# Tuning a nanobody against a LytTR-type domain

The target is an HTH LytTR-type domain-containing protein from an unclassified Lysinibacillus, and the binder is a nanobody (VHH) of 117 residues.

Target sequence: MQVARMELGKVVVYMVDGDWFEIKETLQELENLLGEQFVRISKSAIVNIDSIKTVKASFNGTMELYLENGYEEVISRTYRKQFKERLGVK

Starting nanobody: QVQLQESGGGLVQAGGSLRLSCKASGISIRFASMTWYRQAPGKERELVALIATDGITRTVDSVKGRFTISRDNVQNTVYLEMNNLKPEDTAVYYCNALDRATDDDYWGQGTQVTVSS

The two are predicted to dock like this:
């Protein structure tokens, strides 16, 4: 699993090979089930830290994530500090 | 102020096509997940299609193959191309923007689509 997203009212899990499937769990429930290599990055997404290829900071503090298979995400302002702490980055 | 303005609705015969537009102002849709919803009279609002910030799209089964969502970040506009329209597609169509940088979401006022048999 590289990233989980809230899409069209459902949690969708995107896999390393490009496959995806819907699950019945909420993002909160999924976050509680997943290990420390997964981090909540917004109200609508959880990302696998091991899948992150690049982190870029935009103007005004917006942080962009680029994942191994071309998935892209945005870290919301509220989750930015938690994300940096999880990665051990200042 | 953030505003979403839908347009392109109207009356169309079954089998016809329409293209809805949702123009945003006050935010850049580049960092937003954009979603179309619809609501028929007396029914709950339902999801139709989503386009993520990286361009990945998803559509509900009832419109799969008939509706296509797309975005133009330069024009700050999201589109819903609707083909082979059916009377059950009759609804008010709403645009939603989830700003991924703030986790705030915004709604348009809606545009009416009416499909006659």
């Amino acid at each position: 699993m590289q990233v989980a997203r809230m899409e069209l009212g459902k949690v969708v899990v995107y896999m390393v090979d490009g496959d995806w499937f819907e699950i019945k769990e909420t993002l909160q429930e999924l976050e509680n089930l997943l290990g420390e290599q997964f981090v909540r990055i917004s109200k609508s997404a959880i990302v696998n830290i091991d899948s992150i290829k690049t982190v870029k900071a935009s103007f005004n503090g917006t942080m962009e994530l680029y994942l191994e298979n071309g998935y892209e995400e945005v870290i919301s302002r509220t989750y930015r500090k938690q994300f940096k702490e999880r990665l051990g980055v200042k | 102020q953030v505003q979403l303005q839908e347009s392109g609705g109207g009356l169309v015969q079954a089998g016809g096509s329409l293209r809805l537009s949702c123009k945003a102002s006050g935010i850049s849709i580049r960092f937003a997940s954009m979603t179309w919803y619809r609501q028929a009279p007396g029914k709950e609002r339902e999801l139709v299609a989503l386009i993520a910030t990286d361009g990945i799209t998803r559509t509900v089964d009832s419109v799969k193959g008939r509706f296509t969502i797309s975005r133009d970040n330069v024009q700050n506009t999201v589109y819903l191309e609707m083909n082979n329209l059916k009377p059950e597609d009759t609804a008010v169509y709403y645009c939603n923007a989830l700003d991924r940088a703030t986790d705030d979401d915004y709604w348009g006022q809606g545009t009416q689509v009416t499909v006659s048999s």

Residues are numbered sequentially along each chain, not by an antibody scheme. All structures and binding outcomes here are computed, and none has been checked by experiment.

The site on the target is built mostly from strands and loops. Its strands supply charged residues (R5, E7, E22, E64, E72, E73) alongside nonpolar and aromatic ones (V12, Y14, W20, Y71, V74). Loops add L8, K43, S44 and S76, and a helix adds R77. The nanobody meets this surface with all three CDR loops and framework residue L47.

Each step mutates the working design, meaning the best one so far, and is compared with it.

## Step 1: D54→E

Would D54→E make the binder better?

Result: Probably not; predicted binding looks worse.

In CDR2, D54 forms a salt bridge with target R5, rests against target E72 and hydrogen-bonds to its backbone. The variant cannot be placed reliably on the target, so its contacts are unknown. Glutamate keeps the charge but is one carbon longer, which may carry the carboxylate past its partners. The starting design stays.

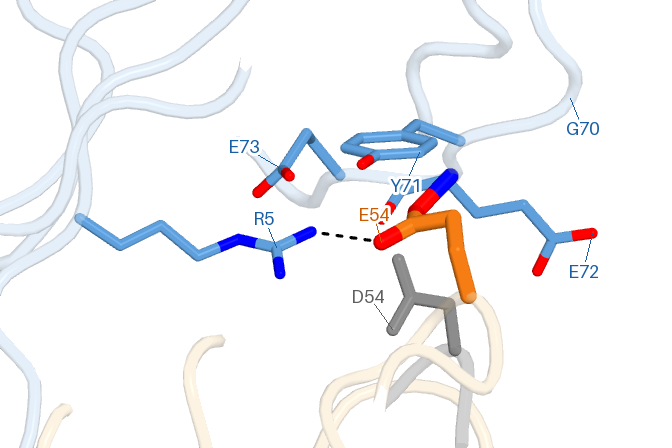
D54→E near target R5, Y71 and E72, with the old side chain gray, the new one orange and target residues blue, as in all the close-ups. These views use one predicted model apiece and draw its polar contacts as dashes; the description keeps to bonds found in a majority of the models.

## Step 2: T53→Y/R58→A

Up, down, or flat: binding after T53→Y/R58→A?

Result: Down, in the prediction.

Both positions are in CDR2. T53 only grazes target E72, whereas R58 lies against target E7, L8, V12 and W20 and forms salt bridges with E7 and E22. No trustworthy complex emerges for the variant. Alanine has neither arginine's reach nor its charge, but the bulky tyrosine could also be responsible. Neither mutation is kept.

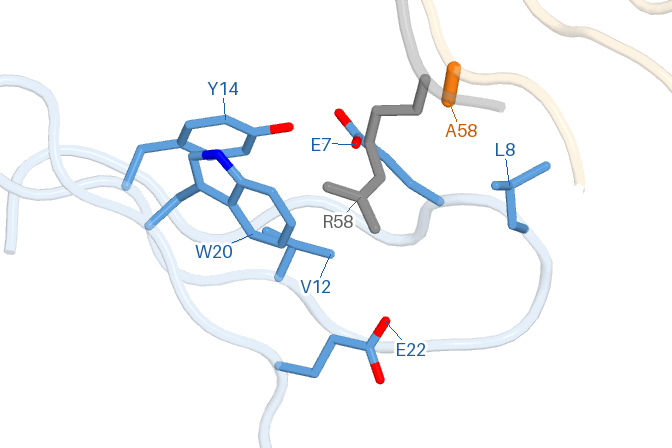
R58→A beside target E7, L8, V12, W20 and E22.

## Step 3: I56→S

Does I56→S make the binder–target association less stable?

Result: Yes, the association is predicted to become less stable.

I56 in CDR2 sits against the ring of target Y71. With serine, the binder's position becomes uncertain. A small polar side chain offers an aromatic ring little nonpolar surface, which is a likely reason for the decline. Isoleucine stays.

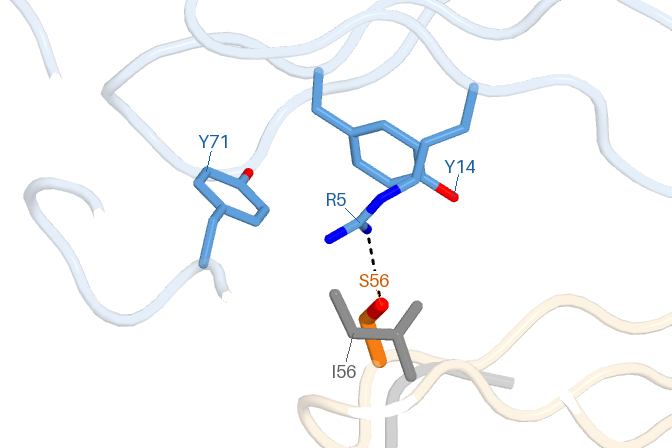
I56→S near target R5, Y14 and Y71.

## Step 4: R30→L/A101→M

Does R30→L/A101→M do anything to binding at all?

Result: Yes, it weakens predicted binding.

R30 in CDR1 makes a salt bridge with target E64, and A101 in CDR3 shares a backbone-to-backbone hydrogen bond with target R77. The variant has no dependable binding geometry. Leucine cannot form the salt bridge, and methionine may crowd a place where the main chains come close, but the effects cannot be separated. Both are dropped.

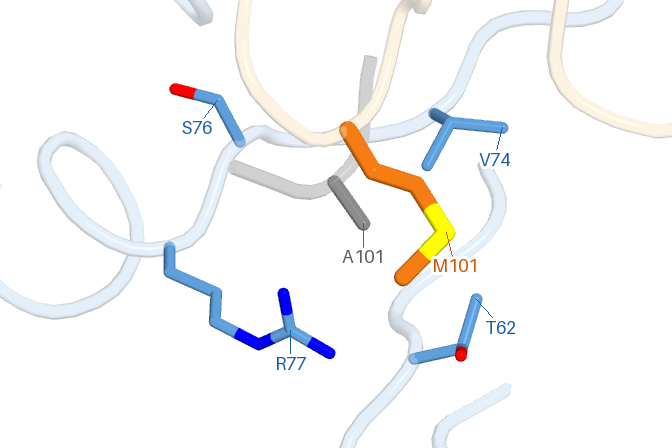
A101→M near target T62, V74, S76 and R77.

## Step 5: F31→I

Would F31→I make the binder better?

Result: Probably, yes; predicted binding improves.

F31 in CDR1 presses against target E64, while I31 only brushes target E64 and V74. Such light contacts do not explain the gain, although a smaller aliphatic side chain may be easier to fit here than a rigid ring. F31→I enters the working design.

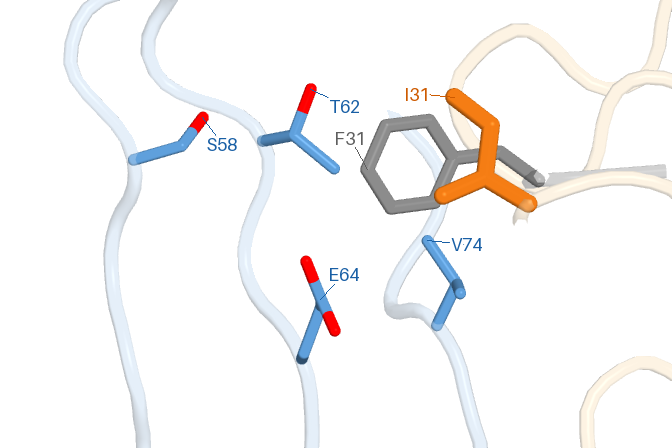
F31→I beside target T62, E64 and V74.

## Step 6: D54→L/R100→S

Up, down, or flat: binding after D54→L/R100→S?

Result: Sharply down, as computed.

Binder D54 pairs with target R5. R100 in CDR3 pairs with target E73, hydrogen-bonds to S44 and leans on V74. The variant yields no clear arrangement on the target. Both replacements are uncharged, so giving up salt bridges in separate loops plausibly accounts for the drop, though each one's share is unknown. The working design is unchanged.

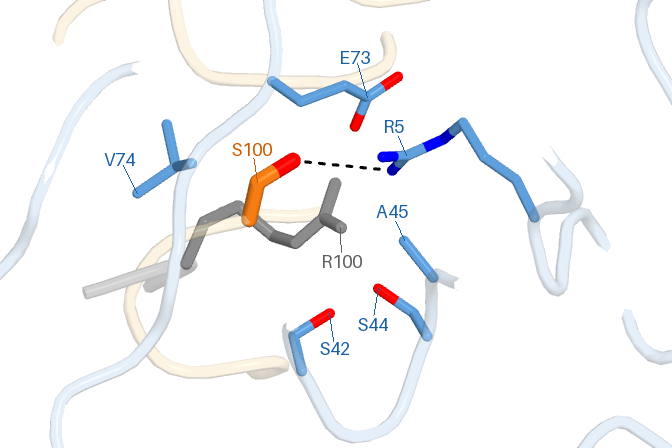
R100→S near target S42, S44, E73 and V74.

## Step 7: A101→S/D103→G

Does A101→S/D103→G make the binder–target association less stable?

Result: Yes, the modelled association becomes much less stable.

In CDR3, A101 bonds through its backbone to target R77. D103 nestles against target S42 and K43, with hydrogen bonds to K43 and S76. How the variant would bind is unresolved. Glycine removes the carboxylate and may loosen the loop, and serine adds polarity nearby; either could contribute. Neither is carried forward.

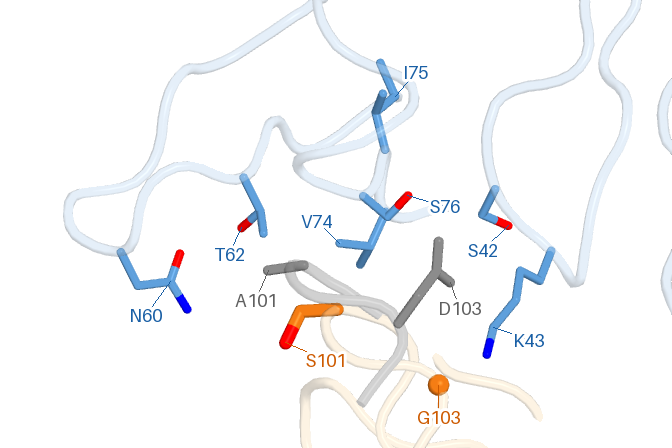
A101→S/D103→G near target S42, K43, V74 and S76.

## Step 8: R58→V

Does R58→V do anything to binding at all?

Result: Yes, it greatly weakens predicted binding.

In the working design, R58 lies along target E7, V12 and W20 and makes a salt bridge with E7. The valine variant cannot be positioned with confidence. This mutation comes alone, so it shows that position 58 matters. The patch seems to suit arginine's long stem and charged tip, and valine has neither. R58 stays.

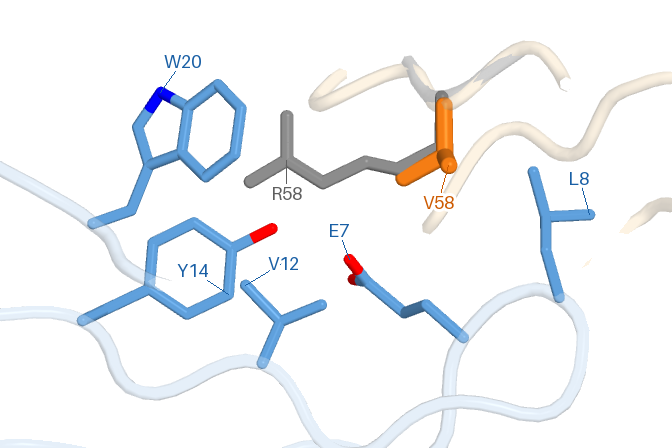
R58→V near target E7, V12 and W20, with the variant laid onto the earlier design's pose.

## Step 9: D54→S/A101→G

Would D54→S/A101→G make the binder better?

Result: Probably not; the prediction looks far worse.

Serine can hydrogen-bond, but cannot replace the salt bridge from binder D54 to target R5. Glycine at 101 keeps the backbone atoms that bond to target R77, though it may hold them less steadily. With no reliable complex and simultaneous changes, both explanations remain inferences. The pair is discarded.

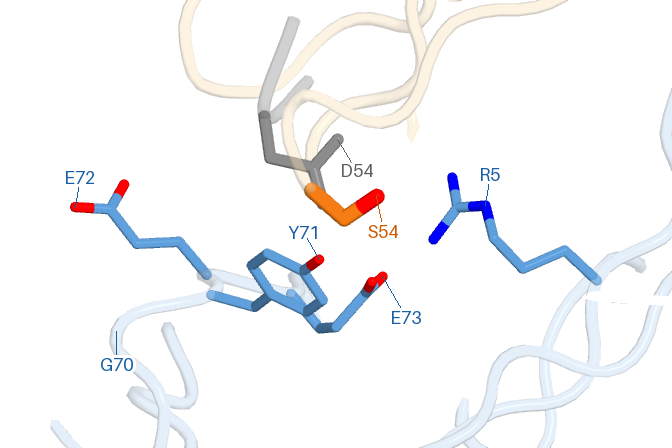
D54→S beside target R5, Y71 and E72.

## Step 10: D103→S

Up, down, or flat: binding after D103→S?

Result: Down, according to the model.

Here the new contacts can be read. Binder S103 still touches target K43, but the hydrogen bonds to K43 and S76 disappear, along with the contact with S42. A short hydroxyl side chain apparently cannot sustain the network that aspartate builds with these target loops. D103 stays.

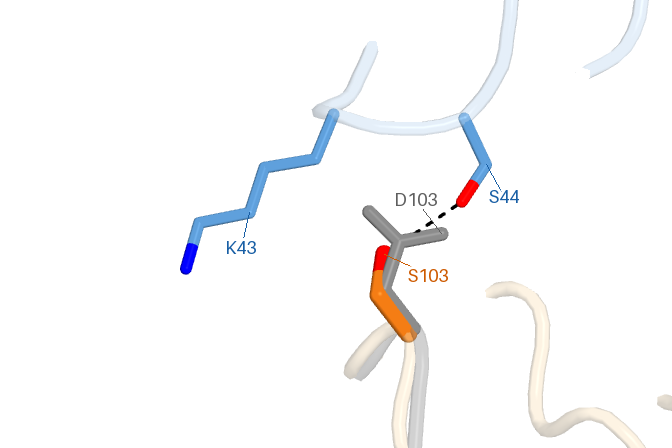
D103→S near target K43 and S44, with the old binder laid onto the new pose.

## Step 11: I56→D/T102→W

Does I56→D/T102→W make the binder–target association less stable?

Result: Yes, it is expected to become far less stable.

In the working design, I56 contacts target Y14 as well as Y71, while T102 in CDR3 just skims target S76 and R77. The variant's placement is unclear. A charge against these aromatic rings is probably unfavorable, in keeping with the serine result in step 3, but tryptophan's bulk may add to the loss. Both are rejected.

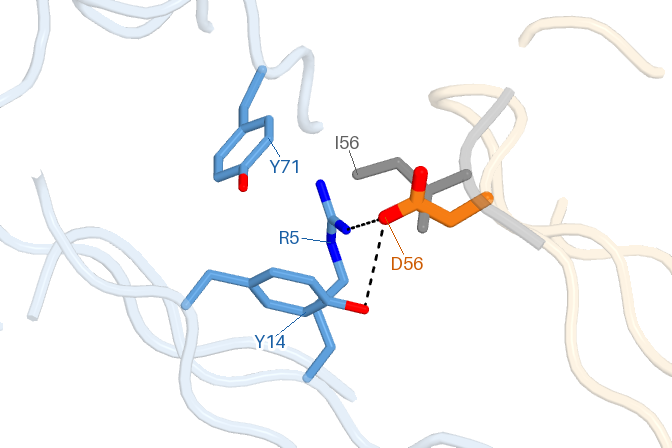
I56→D near target R5, Y14 and Y71.

## Step 12: R30→A/A101→G

Does R30→A/A101→G do anything to binding at all?

Result: Yes, computed binding weakens.

Alanine cannot keep the salt bridge from binder R30 to target E64, and glycine may unsettle the backbone bond from position 101 to target R77. No convincing complex is found. As in step 4, these positions change together, so neither can be blamed alone. The working design holds.

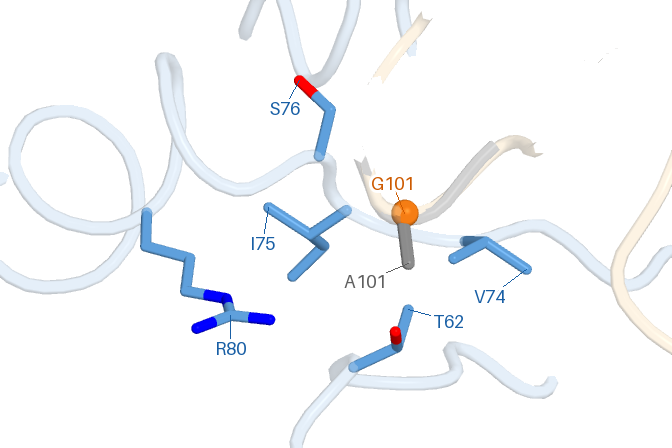
A101→G near target T62, V74, I75 and S76.

## Step 13: D54→N

Would D54→N make the binder better?

Result: Probably not; predicted binding looks much worse.

Asparagine nearly matches aspartate in shape and can still hydrogen-bond, yet the variant has no well-defined position on the target. This points to the charge that pairs with target R5. Since glutamate also falls short in step 1, binder position 54 seems to need both a negative charge and a short reach. Aspartate stays.

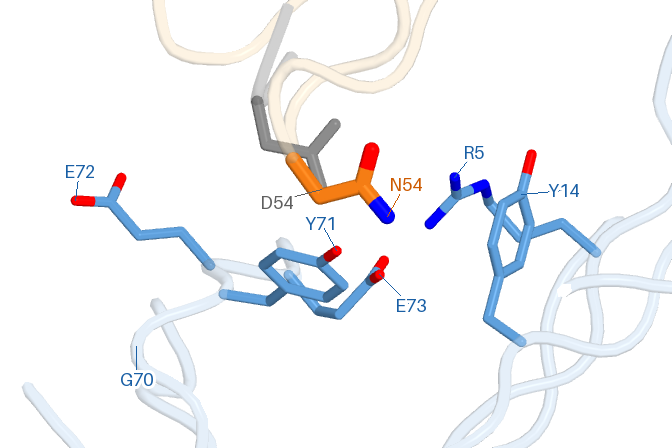
D54→N beside target R5, Y71 and E72.

## Step 14: R58→K/D103→S

Up, down, or flat: binding after R58→K/D103→S?

Result: Down by a wide margin in the prediction.

Lysine keeps the positive charge facing target E7, but lacks the flat guanidinium group that can lie against a ring such as target W20. The variant's contacts cannot be established. D103→S alone costs its hydrogen bonds to target K43 and S76 and gives a smaller decline in step 10, so lysine probably adds a penalty. Neither is kept.

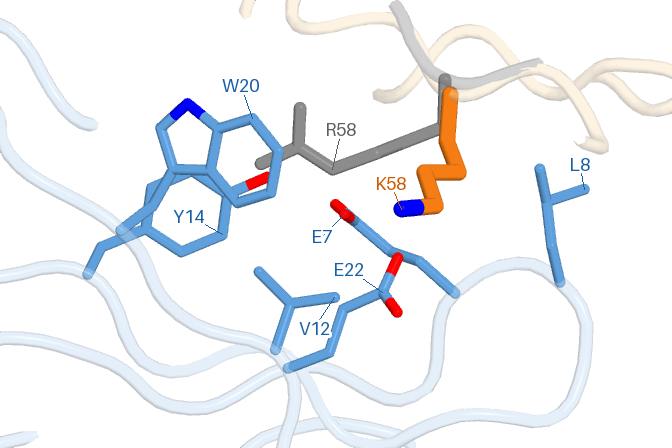
R58→K near target E7, V12, W20 and E22, with the variant laid onto the earlier design's pose.

## Step 15: D54→G

Does D54→G make the binder–target association less stable?

Result: Yes, its predicted stability falls steeply.

Glycine leaves binder position 54 with no side chain to pair with target R5 or bond to the backbone of target E72, and the modelled placement is unreliable. The result fits the apparent need for a short acidic residue. D54 is retained.

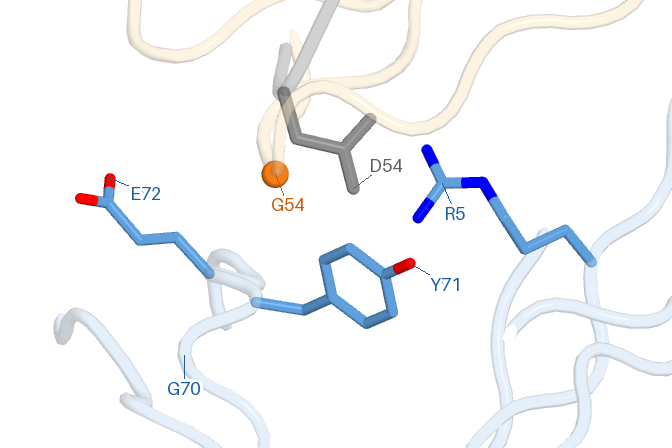
D54→G near target R5, G70, Y71 and E72.

## Step 16: A32→S/L50→V

Does A32→S/L50→V do anything to binding at all?

Result: Yes, it greatly strengthens predicted binding.

Position 32 in CDR1 has no consistent target contact as either alanine or serine. In CDR2, V50 rests on target E7 and L8, just as L50 does. The contacts therefore leave the gain unexplained. Valine might fit more comfortably, or serine might steady its loop, but neither is tested alone. Both join the working design.

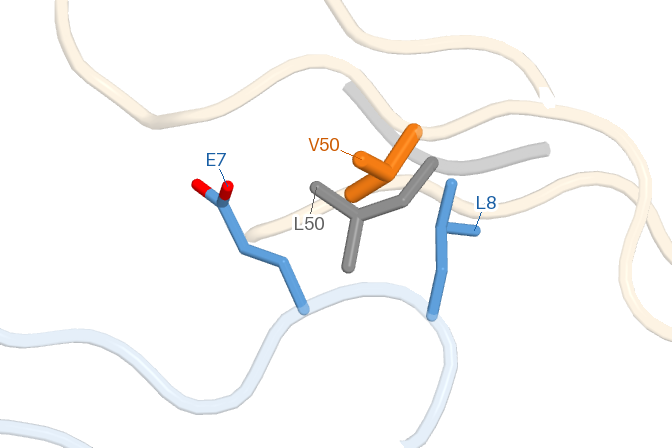
L50→V beside target E7 and L8.

## Step 17: T57→A/R100→K

Would T57→A/R100→K make the binder better?

Result: Probably, yes; modelled binding gets stronger.

Position 57 in CDR2 makes no lasting target contact before or after. K100 keeps the salt bridge with target E73 and the contact with V74. It also hydrogen-bonds to target S44, a bond R100 makes earlier but lacks in the working design. Elsewhere, the backbone of binder D103 loses its hydrogen bond to target K43. Lysine's compact tip may suit this spot, though the gain belongs to the pair. Both are carried forward.

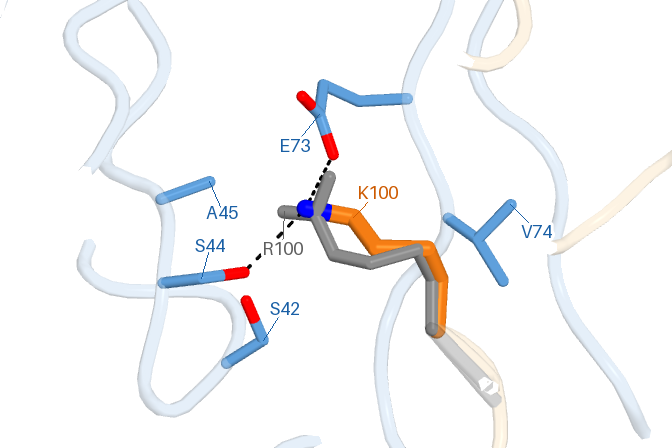
R100→K near target S42, S44, E73 and V74.

## The best design

The best design comes from step 17 and carries F31→I/A32→S/L50→V/T57→A/R100→K. Its interface is modelled with confidence, and it is predicted to bind far better than the starting nanobody.

Final nanobody: QVQLQESGGGLVQAGGSLRLSCKASGISIRISSMTWYRQAPGKERELVAVIATDGIARTVDSVKGRFTISRDNVQNTVYLEMNNLKPEDTAVYYCNALDKATDDDYWGQGTQVTVSS

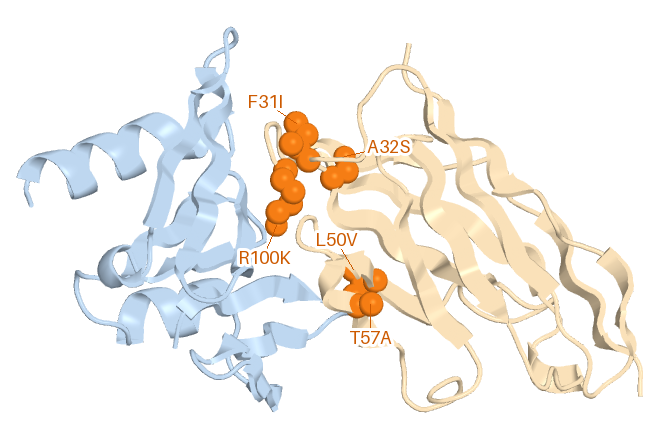
The whole final complex, with the target pale blue, the binder pale orange and the side chains that differ from the start as orange spheres.

## What this target wants from a binder

The predictions favor a CDR2 with aspartate at 54 for target R5 and the E72 backbone, nonpolar isoleucine at 56 for target Y14 and Y71, and arginine at 58 to pair with target E7 and E22 while covering V12 and W20. In CDR3, they favor aspartate at 103 for target S42, K43 and S76. Each of these binder positions is supported by a mutation made alone.

The evidence is less direct for a positive residue at binder position 100 facing target E73, for R30 facing target E64, and for A101, whose backbone meets target R77. These positions change only alongside others.

The predicted gains come from modest substitutions around that core: isoleucine at 31, which ends up against target V74, then serine at 32 with valine at 50, and alanine at 57 with lysine at 100. The predictions argue against neutralizing the salt-bridging residues, putting a polar side chain at 56 or trimming 103. Even a similar residue calls for care, since both glutamate and asparagine at 54 lower predicted binding.